Edits to a minibinder against a cupin domain protein

The target is a bacterial Cupin 2 conserved barrel domain-containing protein.

Target sequence: MAGMLKLKNKVRKPNVVELKPWKSIHDTIKEPMVTGLGPLDIPDSVLAMGFARITKPDTLGFPSHKHNFDQWVYLIGDSRNFADFDADVEILLGDKVVKINYPCYIFIPKNVMHCPLEIKRVGKPFLFIDARVTPDASVRPKKRIAIQEVKYIAKNNKAPKAKAAPKAAAKAAPKKAARPAPKKAAKPAPKK

Starting binder sequence: DLFAAFRDVLDGDPEENQRLMRKAAQLLRKEQPAAVRKVNALAAFVLEETEKGKNPSSSGLSPEDQAIFARFLEILQEVKRAE

Modelled complex:
């Protein structure tokens, strides 16, 4: 059983990567997953995307966290009708709980606190798809959340061999405003 | 100190630690659904500060917050022991 930290796909042809099955750390996800690793597969391939079939309630992404890349989470049906979604899901986005019982995707901008995602009821199995666009190397997280290393090179960096082809929009707004100094989370009490 | 004990329980690799925390949170939600948001905030705070090389103390927490986090830690320890 390989965890995501040790997952390695196989480049079969130029620009074609065979996705290797792997077993999730979540006991409730019984079927093998497949995950494109973005730059770890092919340096210019900036999109990482994982696919899981959800059949049981679970808590994902606990505790809340943030990261320096954008993330998209799709929740869709896994039958012959992708819009046939029958589950109750809640996600914490910033300080707001969002309740979901319809097919959707959730956009999680970089540096936004998010999760846990609570799967409270599963009426029918559904697909959980996690997509991420890796940031340039200067802002890449180091630890437990991100398994793909950012190898693609922003056009303004001196790349050894790789050539990045990111969208112009992603480059046109590179400097998210410097975040204020973090406040000690233990001090301000939320309502609860 | 509850935060120190929390850090000590999470002595595995990142995937193992994630698995344990996820199970403990799910069990706490069944017991005390209202407490989960507070525990989530406290756990996230401790882990973020630990990555910065800091060791925050739980001594500044209100008695209510200490009780809630202590219960979460107790469940976390139980989950780890059962596996």
């Amino acid at each position: 059983m390989a965890g995501m930290l040790k997952l390695k796909n196989k480049v079969r042809k130029p620009n074609v990567v065979e996705l290797k099955p792997w077993k999730s750390i979540h006991d409730t996800i019984k079927e093998p997953m497949v995950t494109g690793l973005g730059p770890l597969d092919i340096p210019d391939s900036v999109l990482a995307m994982g696919f899981a079939r959800i059949t049981k309630p679970d808590t994902l992404g606990f505790p809340s966290h943030k990261h320096n890349f954008d993330q998209w989470v799709y929740l869709i049906g896994d039958s012959r009708n992708f819009a046939d979604f029958d589950a109750d899901v809640e996600i914490l986005l910033g300080d707001k709980v969002v309740k979901i019982n319809y097919p959707c995707y959730i956009f999680i901008p970089k540096n936004v606190m998010h999760c846990p995602l609570e799967i409270k009821r599963v009426g029918k199995p559904f697909l959980f798809i996690d997509a991420r666009v890796t940031p340039d190397a200067s802002v890449r997280p180091k630890k437990r959340i991100a398994i793909q290393e950012v190898k693609y090179i922003a056009k303004n960096n001196k790349a050894p061999k790789a050539k990045a082809a990111p969208k112009a929009a992603a480059k046109a707004a590179p400097k998210k405003a410097a975040r204020p100094a973090p406040k000690k989370a233990a001090k301000p009490a939320p309502k609860k | 100190d509850l935060f120190a004990a929390f850090r000590d329980v999470l002595d595995g690799d990142p995937e193992e630690n994630q698995r344990l925390m996820r199970k403990a949170a799910q069990l706490l939600r069944k017991e005390q659904p209202a407490a989960v948001r507070k525990v989530n905030a406290l756990a996230a705070f401790v882990l973020e500060e630990t990555e910065k090389g800091k060791n925050p103390s739980s001594s500044g927490l209100s008695p209510e917050d200490q009780a809630i986090f202590a219960r979460f830690l107790e469940i976390l320890q139980e989950v780890k022991r059962a596996e």

All structures and binding outcomes described here come from computation, and none has been measured.

1. The first design makes the edits R22L, N40L and K52I in the starting binder. Predicted binding is greatly reduced, and the binder can no longer be placed reliably on the target. Before the edits, binder R22 on helix 2 hydrogen bonds to the target's H26 and I25 backbone and forms a salt bridge with its D58. Binder N40 on helix 3 sits against target F62, P63 and P116 and hydrogen bonds to target S64. Leucine side chains cannot make these polar interactions, which is a plausible cause, although the three edits are not separated here. Binder K52 has no stable contact to lose. The starting binder remains the current lead.

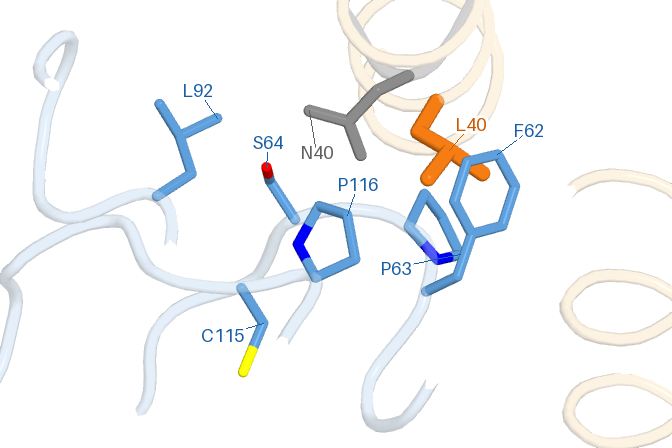
N40L, with the variant laid onto the earlier pose, showing the old side chain in gray, the new one in orange and target residues including F62, P63, S64 and P116 in blue. Each close-up shows one of several predicted models, with close polar atoms joined by dashes; a bond that most other predictions lack is treated as absent in the text.

2. With K38A, N40H and A44I, computed binding goes down sharply, and no dependable complex emerges. In the current lead, binder K38 makes no lasting contact, while N40 and A44 both lie against target S64. Histidine can hydrogen bond, but its ring is larger than the asparagine amide, and isoleucine is much bulkier than alanine. Either could crowd the target loop that carries S64.

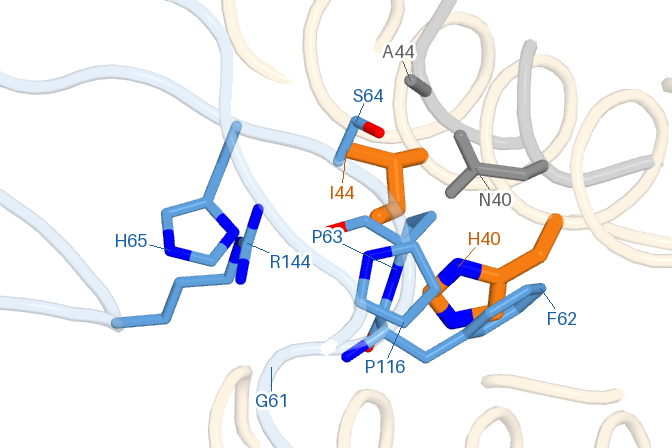
N40H and A44I laid onto the earlier pose, near target F62, P63, S64, H65 and P116.

3. R19A, R37N and F45W together leave predicted binding essentially unchanged. Binder R19 only grazes target I25, and A19 rests against it in a shifted pose. The faint contact of binder R37 with target V97 is gone with asparagine, and neither aromatic residue at binder position 45 engages the target. Binder P14 also loses its contact with target R144. These contacts appear either minor or mutually offsetting, and the edits are not kept.

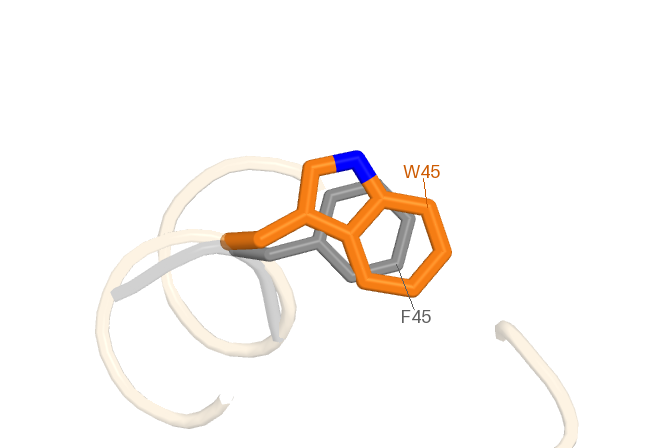
F45W, with the old binder laid onto the new pose and no target residue near enough to draw.

4. N40L on its own is predicted to be very harmful, leaving no trustworthy bound arrangement. The binder's asparagine hydrogen bonds to both the backbone and the side chain of target S64 while fitting against target F62, P63 and P116. Leucine is of similar size but has no polar group, so the site probably needs the amide's hydrogen bonds as well as its shape. This edit would be enough to account for design 1, though that does not show the other edits there to be harmless.

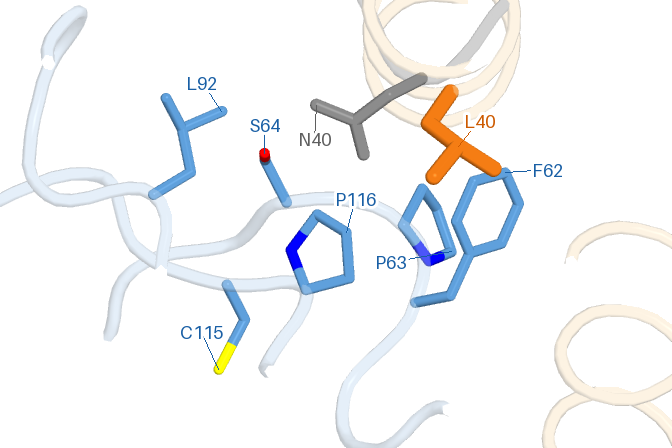
N40L laid onto the earlier pose, among target F62, P63, S64, L92, C115 and P116.

5. The single edit K38R is predicted to be harmless, with no clear gain. The pose shifts, but neither lysine nor arginine at this binder position holds a contact with the target, and the positive charge is conserved. The starting binder is still the current lead.

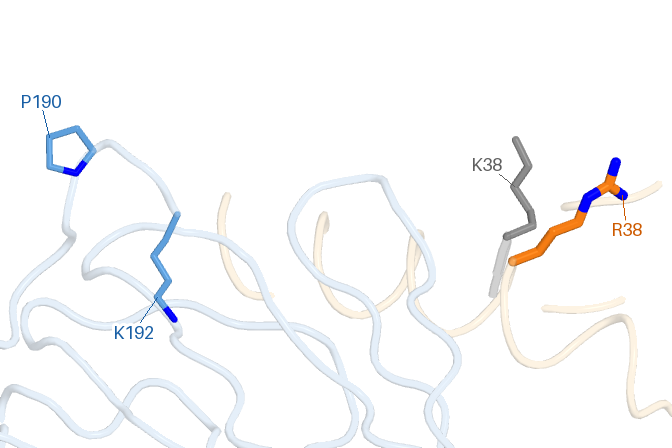
K38R, shown with target P190 and K192.

6. R29E reverses a charge on helix 2, and predicted binding is improved. Binder R29 forms a salt bridge with target E118, whereas E29 pairs with target K120. The pose shifts and binder P14 leaves target R144. Having both an acid and a base, this patch of the target seems able to partner either charge. However, E29 also sits near the like charge of target E118, so the contacts do not readily explain the gain. This design becomes the current lead.

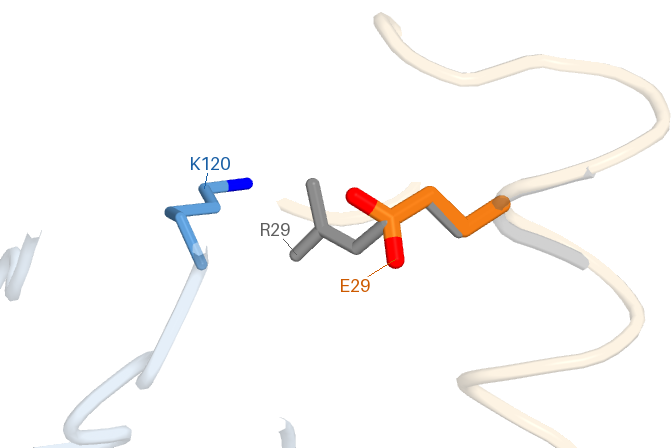
R29E and target K120, with the old binder laid onto the new pose.

7. Adding R22Y gives a design that is predicted to bind better. In the current lead, binder R22 forms salt bridges with target D27 and D58, hydrogen bonds to target H26 and lies along H26 and T59. Y22 instead rests against target I25, H26 and D58, and hydrogen bonds to the target's D58 and D27 backbone. As the pose adjusts, binder R19 reaches target I25 and binder K23 pairs with target D27. A rigid ring with a polar tip may suit these loops better than a flexible arginine, while leaving D27 available to the neighboring lysine. The current lead now carries R22Y and R29E.

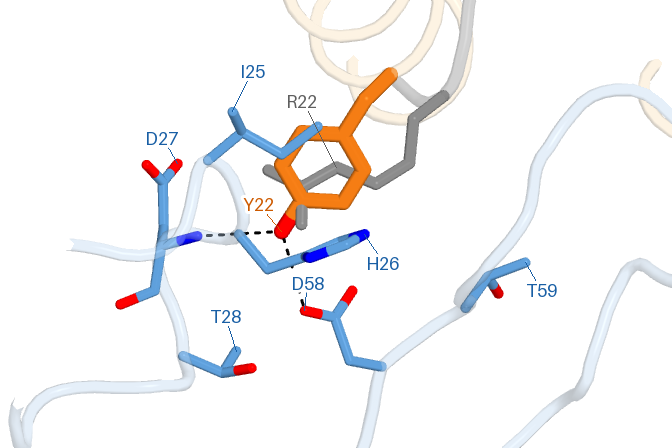
R22Y among target I25, H26, D27, T28, D58 and T59.

8. Y22Q is strongly disfavored by the calculation. The binder's glutamine hydrogen bonds to the target's H26 and G61 backbone and touches its H26 and F62, but gives up the tyrosine's bonds to target D27 and D58. In the shifted pose, binder K23 loses its salt bridge to target D27 and binder E48 parts from target K66. Hydrogen bonding alone therefore seems insufficient, and the ring's surface and reach probably matter. Y22 stays.

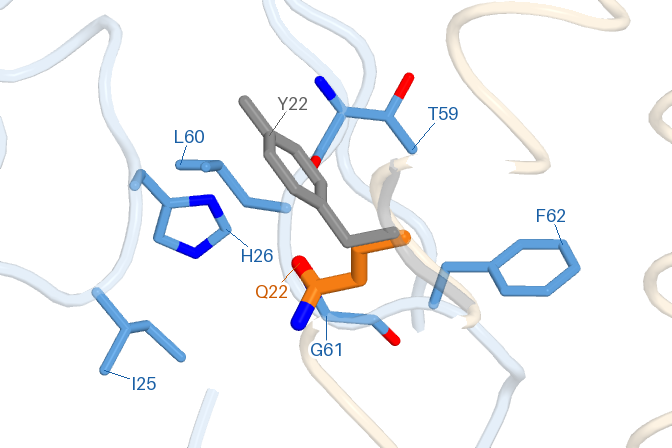
Y22Q near target I25, H26, G61 and F62, with the old binder laid onto the new pose.

9. The next design combines M21Y, Y22L and A44L, and it is predicted to bind far worse, with no reliable placement on the target. In the current lead, binder M21 lies on target F62 and P63, and binder A44 meets target S64. Larger side chains may not fit at either spot, and L22 cannot reproduce the tyrosine's hydrogen bonds. Any of the three edits could be responsible, and none is kept.

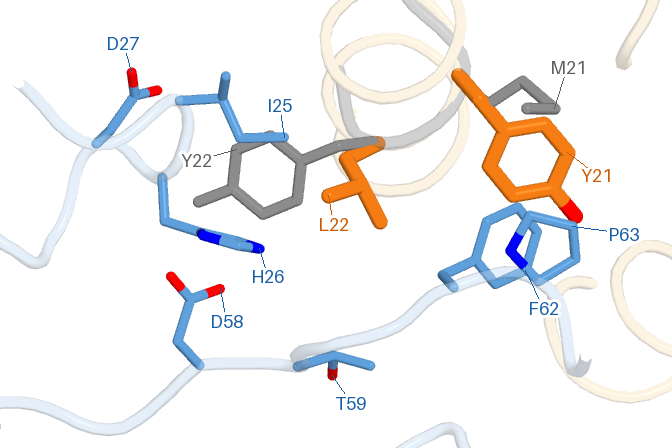
Y22L and M21Y laid onto the earlier pose, beside target H26, D27, D58, F62 and P63.

10. With E29K, K52A and E74A, computed binding goes up. Binder E29 no longer holds a stable contact in the current lead, which has gained Y22 since design 6. K29 forms a salt bridge with target E118 in a shifted pose, while binder positions 52 and 74 make no lasting contact before or after. The salt bridge is a tempting explanation, but the starting arginine also paired with E118 and was bettered by glutamate, so charge alone is not the whole story. The alanines may contribute too. All three edits pass into the current lead.

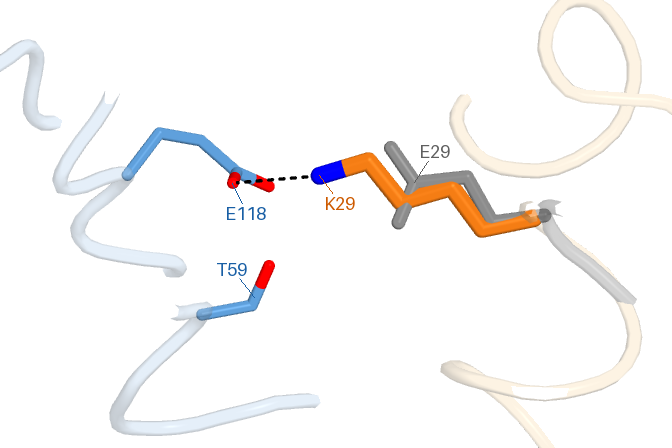
E29K with target T59 and E118, the old binder laid onto the new pose.

11. After A44S, predicted binding is about the same. The binder's serine keeps the contact with target S64 and adds a hydrogen bond to its backbone, and a shift in pose lets binder D13 pair with target K6. New polar contacts may only repay the cost of shedding water, which could explain the lack of gain. The current lead keeps A44.

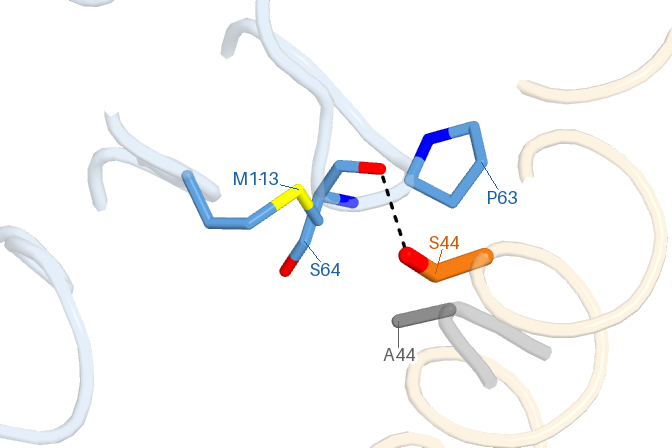
A44S beside target P63, S64 and M113.

12. Y22R, A43K and F72V greatly reduce predicted binding, and the modelled complex becomes too uncertain to read. Besides removing the tyrosine, this design alters the binder's cover over the target's F62 and P63. A long, charged lysine replaces the alanine that meets the proline, and a short valine replaces the ring that meets the phenylalanine. Crowding and lost hydrophobic contact are both plausible, but their shares are unknown. The edits are dropped.

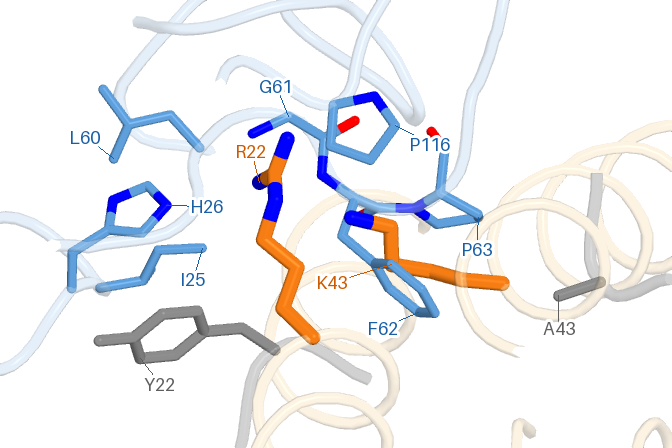
Y22R and A43K laid onto the earlier pose, near target I25, H26, F62, P63 and P116.

13. The combination of E15M, N40V and A43L is heavily disfavored by the calculation, and the binder adopts a different pose. Binder M15 touches target L5 and V150 as well as I25, the glutamate's partner, and binder L43 adds target F62 to the alanine's contact with P63. Binder V40 keeps target F62 and P116 but loses P63 and the hydrogen bonds to S64. The added hydrophobic contact apparently fails to compensate, which agrees with design 4 without isolating the cause. The current lead stands.

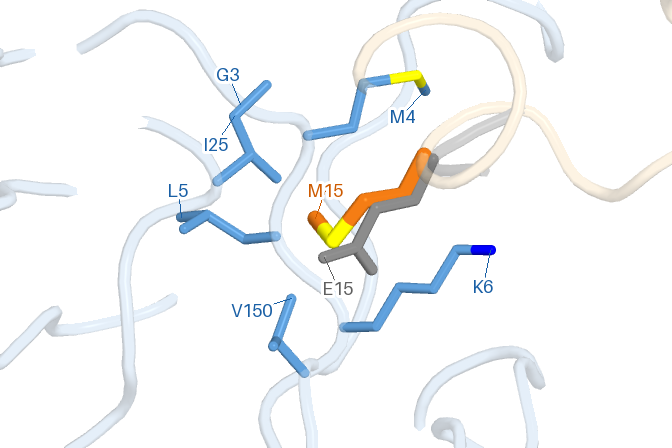
E15M near target L5, K6, I25 and V150, with the old binder laid onto the new pose.

14. With Y22R, K29R and F72Y, computed binding goes down steeply. Binder R22 returns to its contacts with target H26 and T59 and its salt bridges with target D27 and D58. Binder R29 still pairs with target E118, and binder Y72 still rests on target F62, so the contacts alone do not explain so large a drop. Designs 6 and 7 each gained by replacing one of these arginines, which suggests that restoring them has a cost, and the new hydroxyl at position 72 may be poorly accommodated. None of the edits is retained.

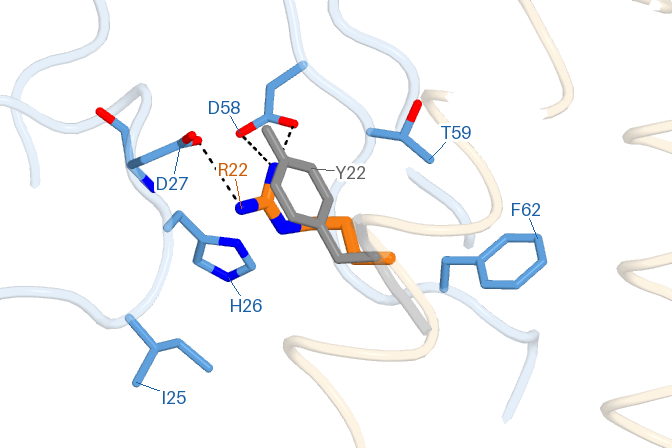
Y22R among target H26, D27, D58 and T59, with the old binder laid onto the new pose.

15. N40L is made alone again, this time in the lead from design 10, and is predicted to be very harmful. Without the binder amide that bonds to target S64, no convincing complex forms in the model. The edits accumulated elsewhere evidently do not make up for its loss.

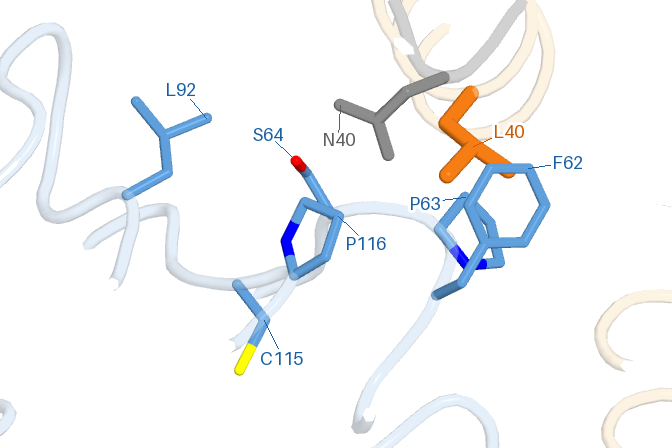
N40L laid onto the earlier pose, with target F62, P63, S64, L92, C115 and P116.

The best design overall is design 10, which is predicted to bind far better than the starting binder and has a confidently modelled interface. Its net edits are R22Y, R29K, K52A and E74A.

Final binder sequence: DLFAAFRDVLDGDPEENQRLMYKAAQLLKKEQPAAVRKVNALAAFVLEETEAGKNPSSSGLSPEDQAIFARFLAILQEVKRAE

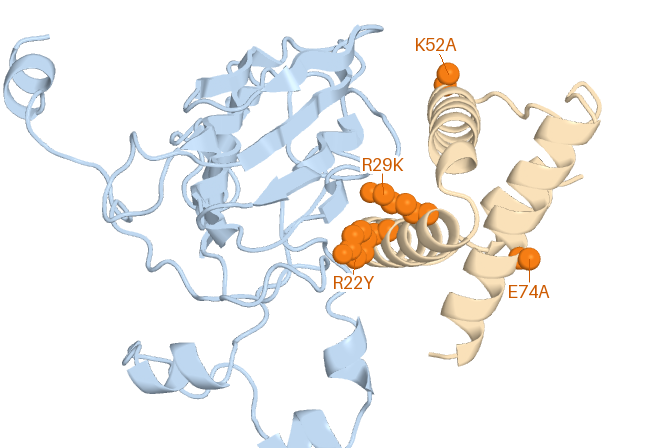
The final complex, with the target in pale blue, the binder in pale orange and the side chains that differ from the start as orange spheres.

The predictions favor a binder that covers the target's F62 and P63 with nonpolar side chains and places specific hydrogen bonds alongside. Binder M21, A25, A43, L47 and F72 supply the cover. Asparagine at binder position 40 bonds to target S64, and every design that replaces it is predicted to bind far worse. At binder position 22, tyrosine is favored over arginine and strongly over glutamine, lying against target H26 and bonding to the target's D58 and D27 backbone.

Around these positions, binder E15, Q18 and R19 meet target I25, binder Q26 bonds to target D58, and binder K23 and K29 pair with target D27 and E118, respectively. Position 29 shows no simple charge rule. Binder position 44 accepts alanine or serine, and position 38 accepts lysine or arginine. Above all, the predictions argue against trading N40 for a hydrophobic residue or giving up Y22. Larger side chains at binder positions 21, 43 and 44 and replacements for F72 also call for caution, though they appear only alongside other suspect edits.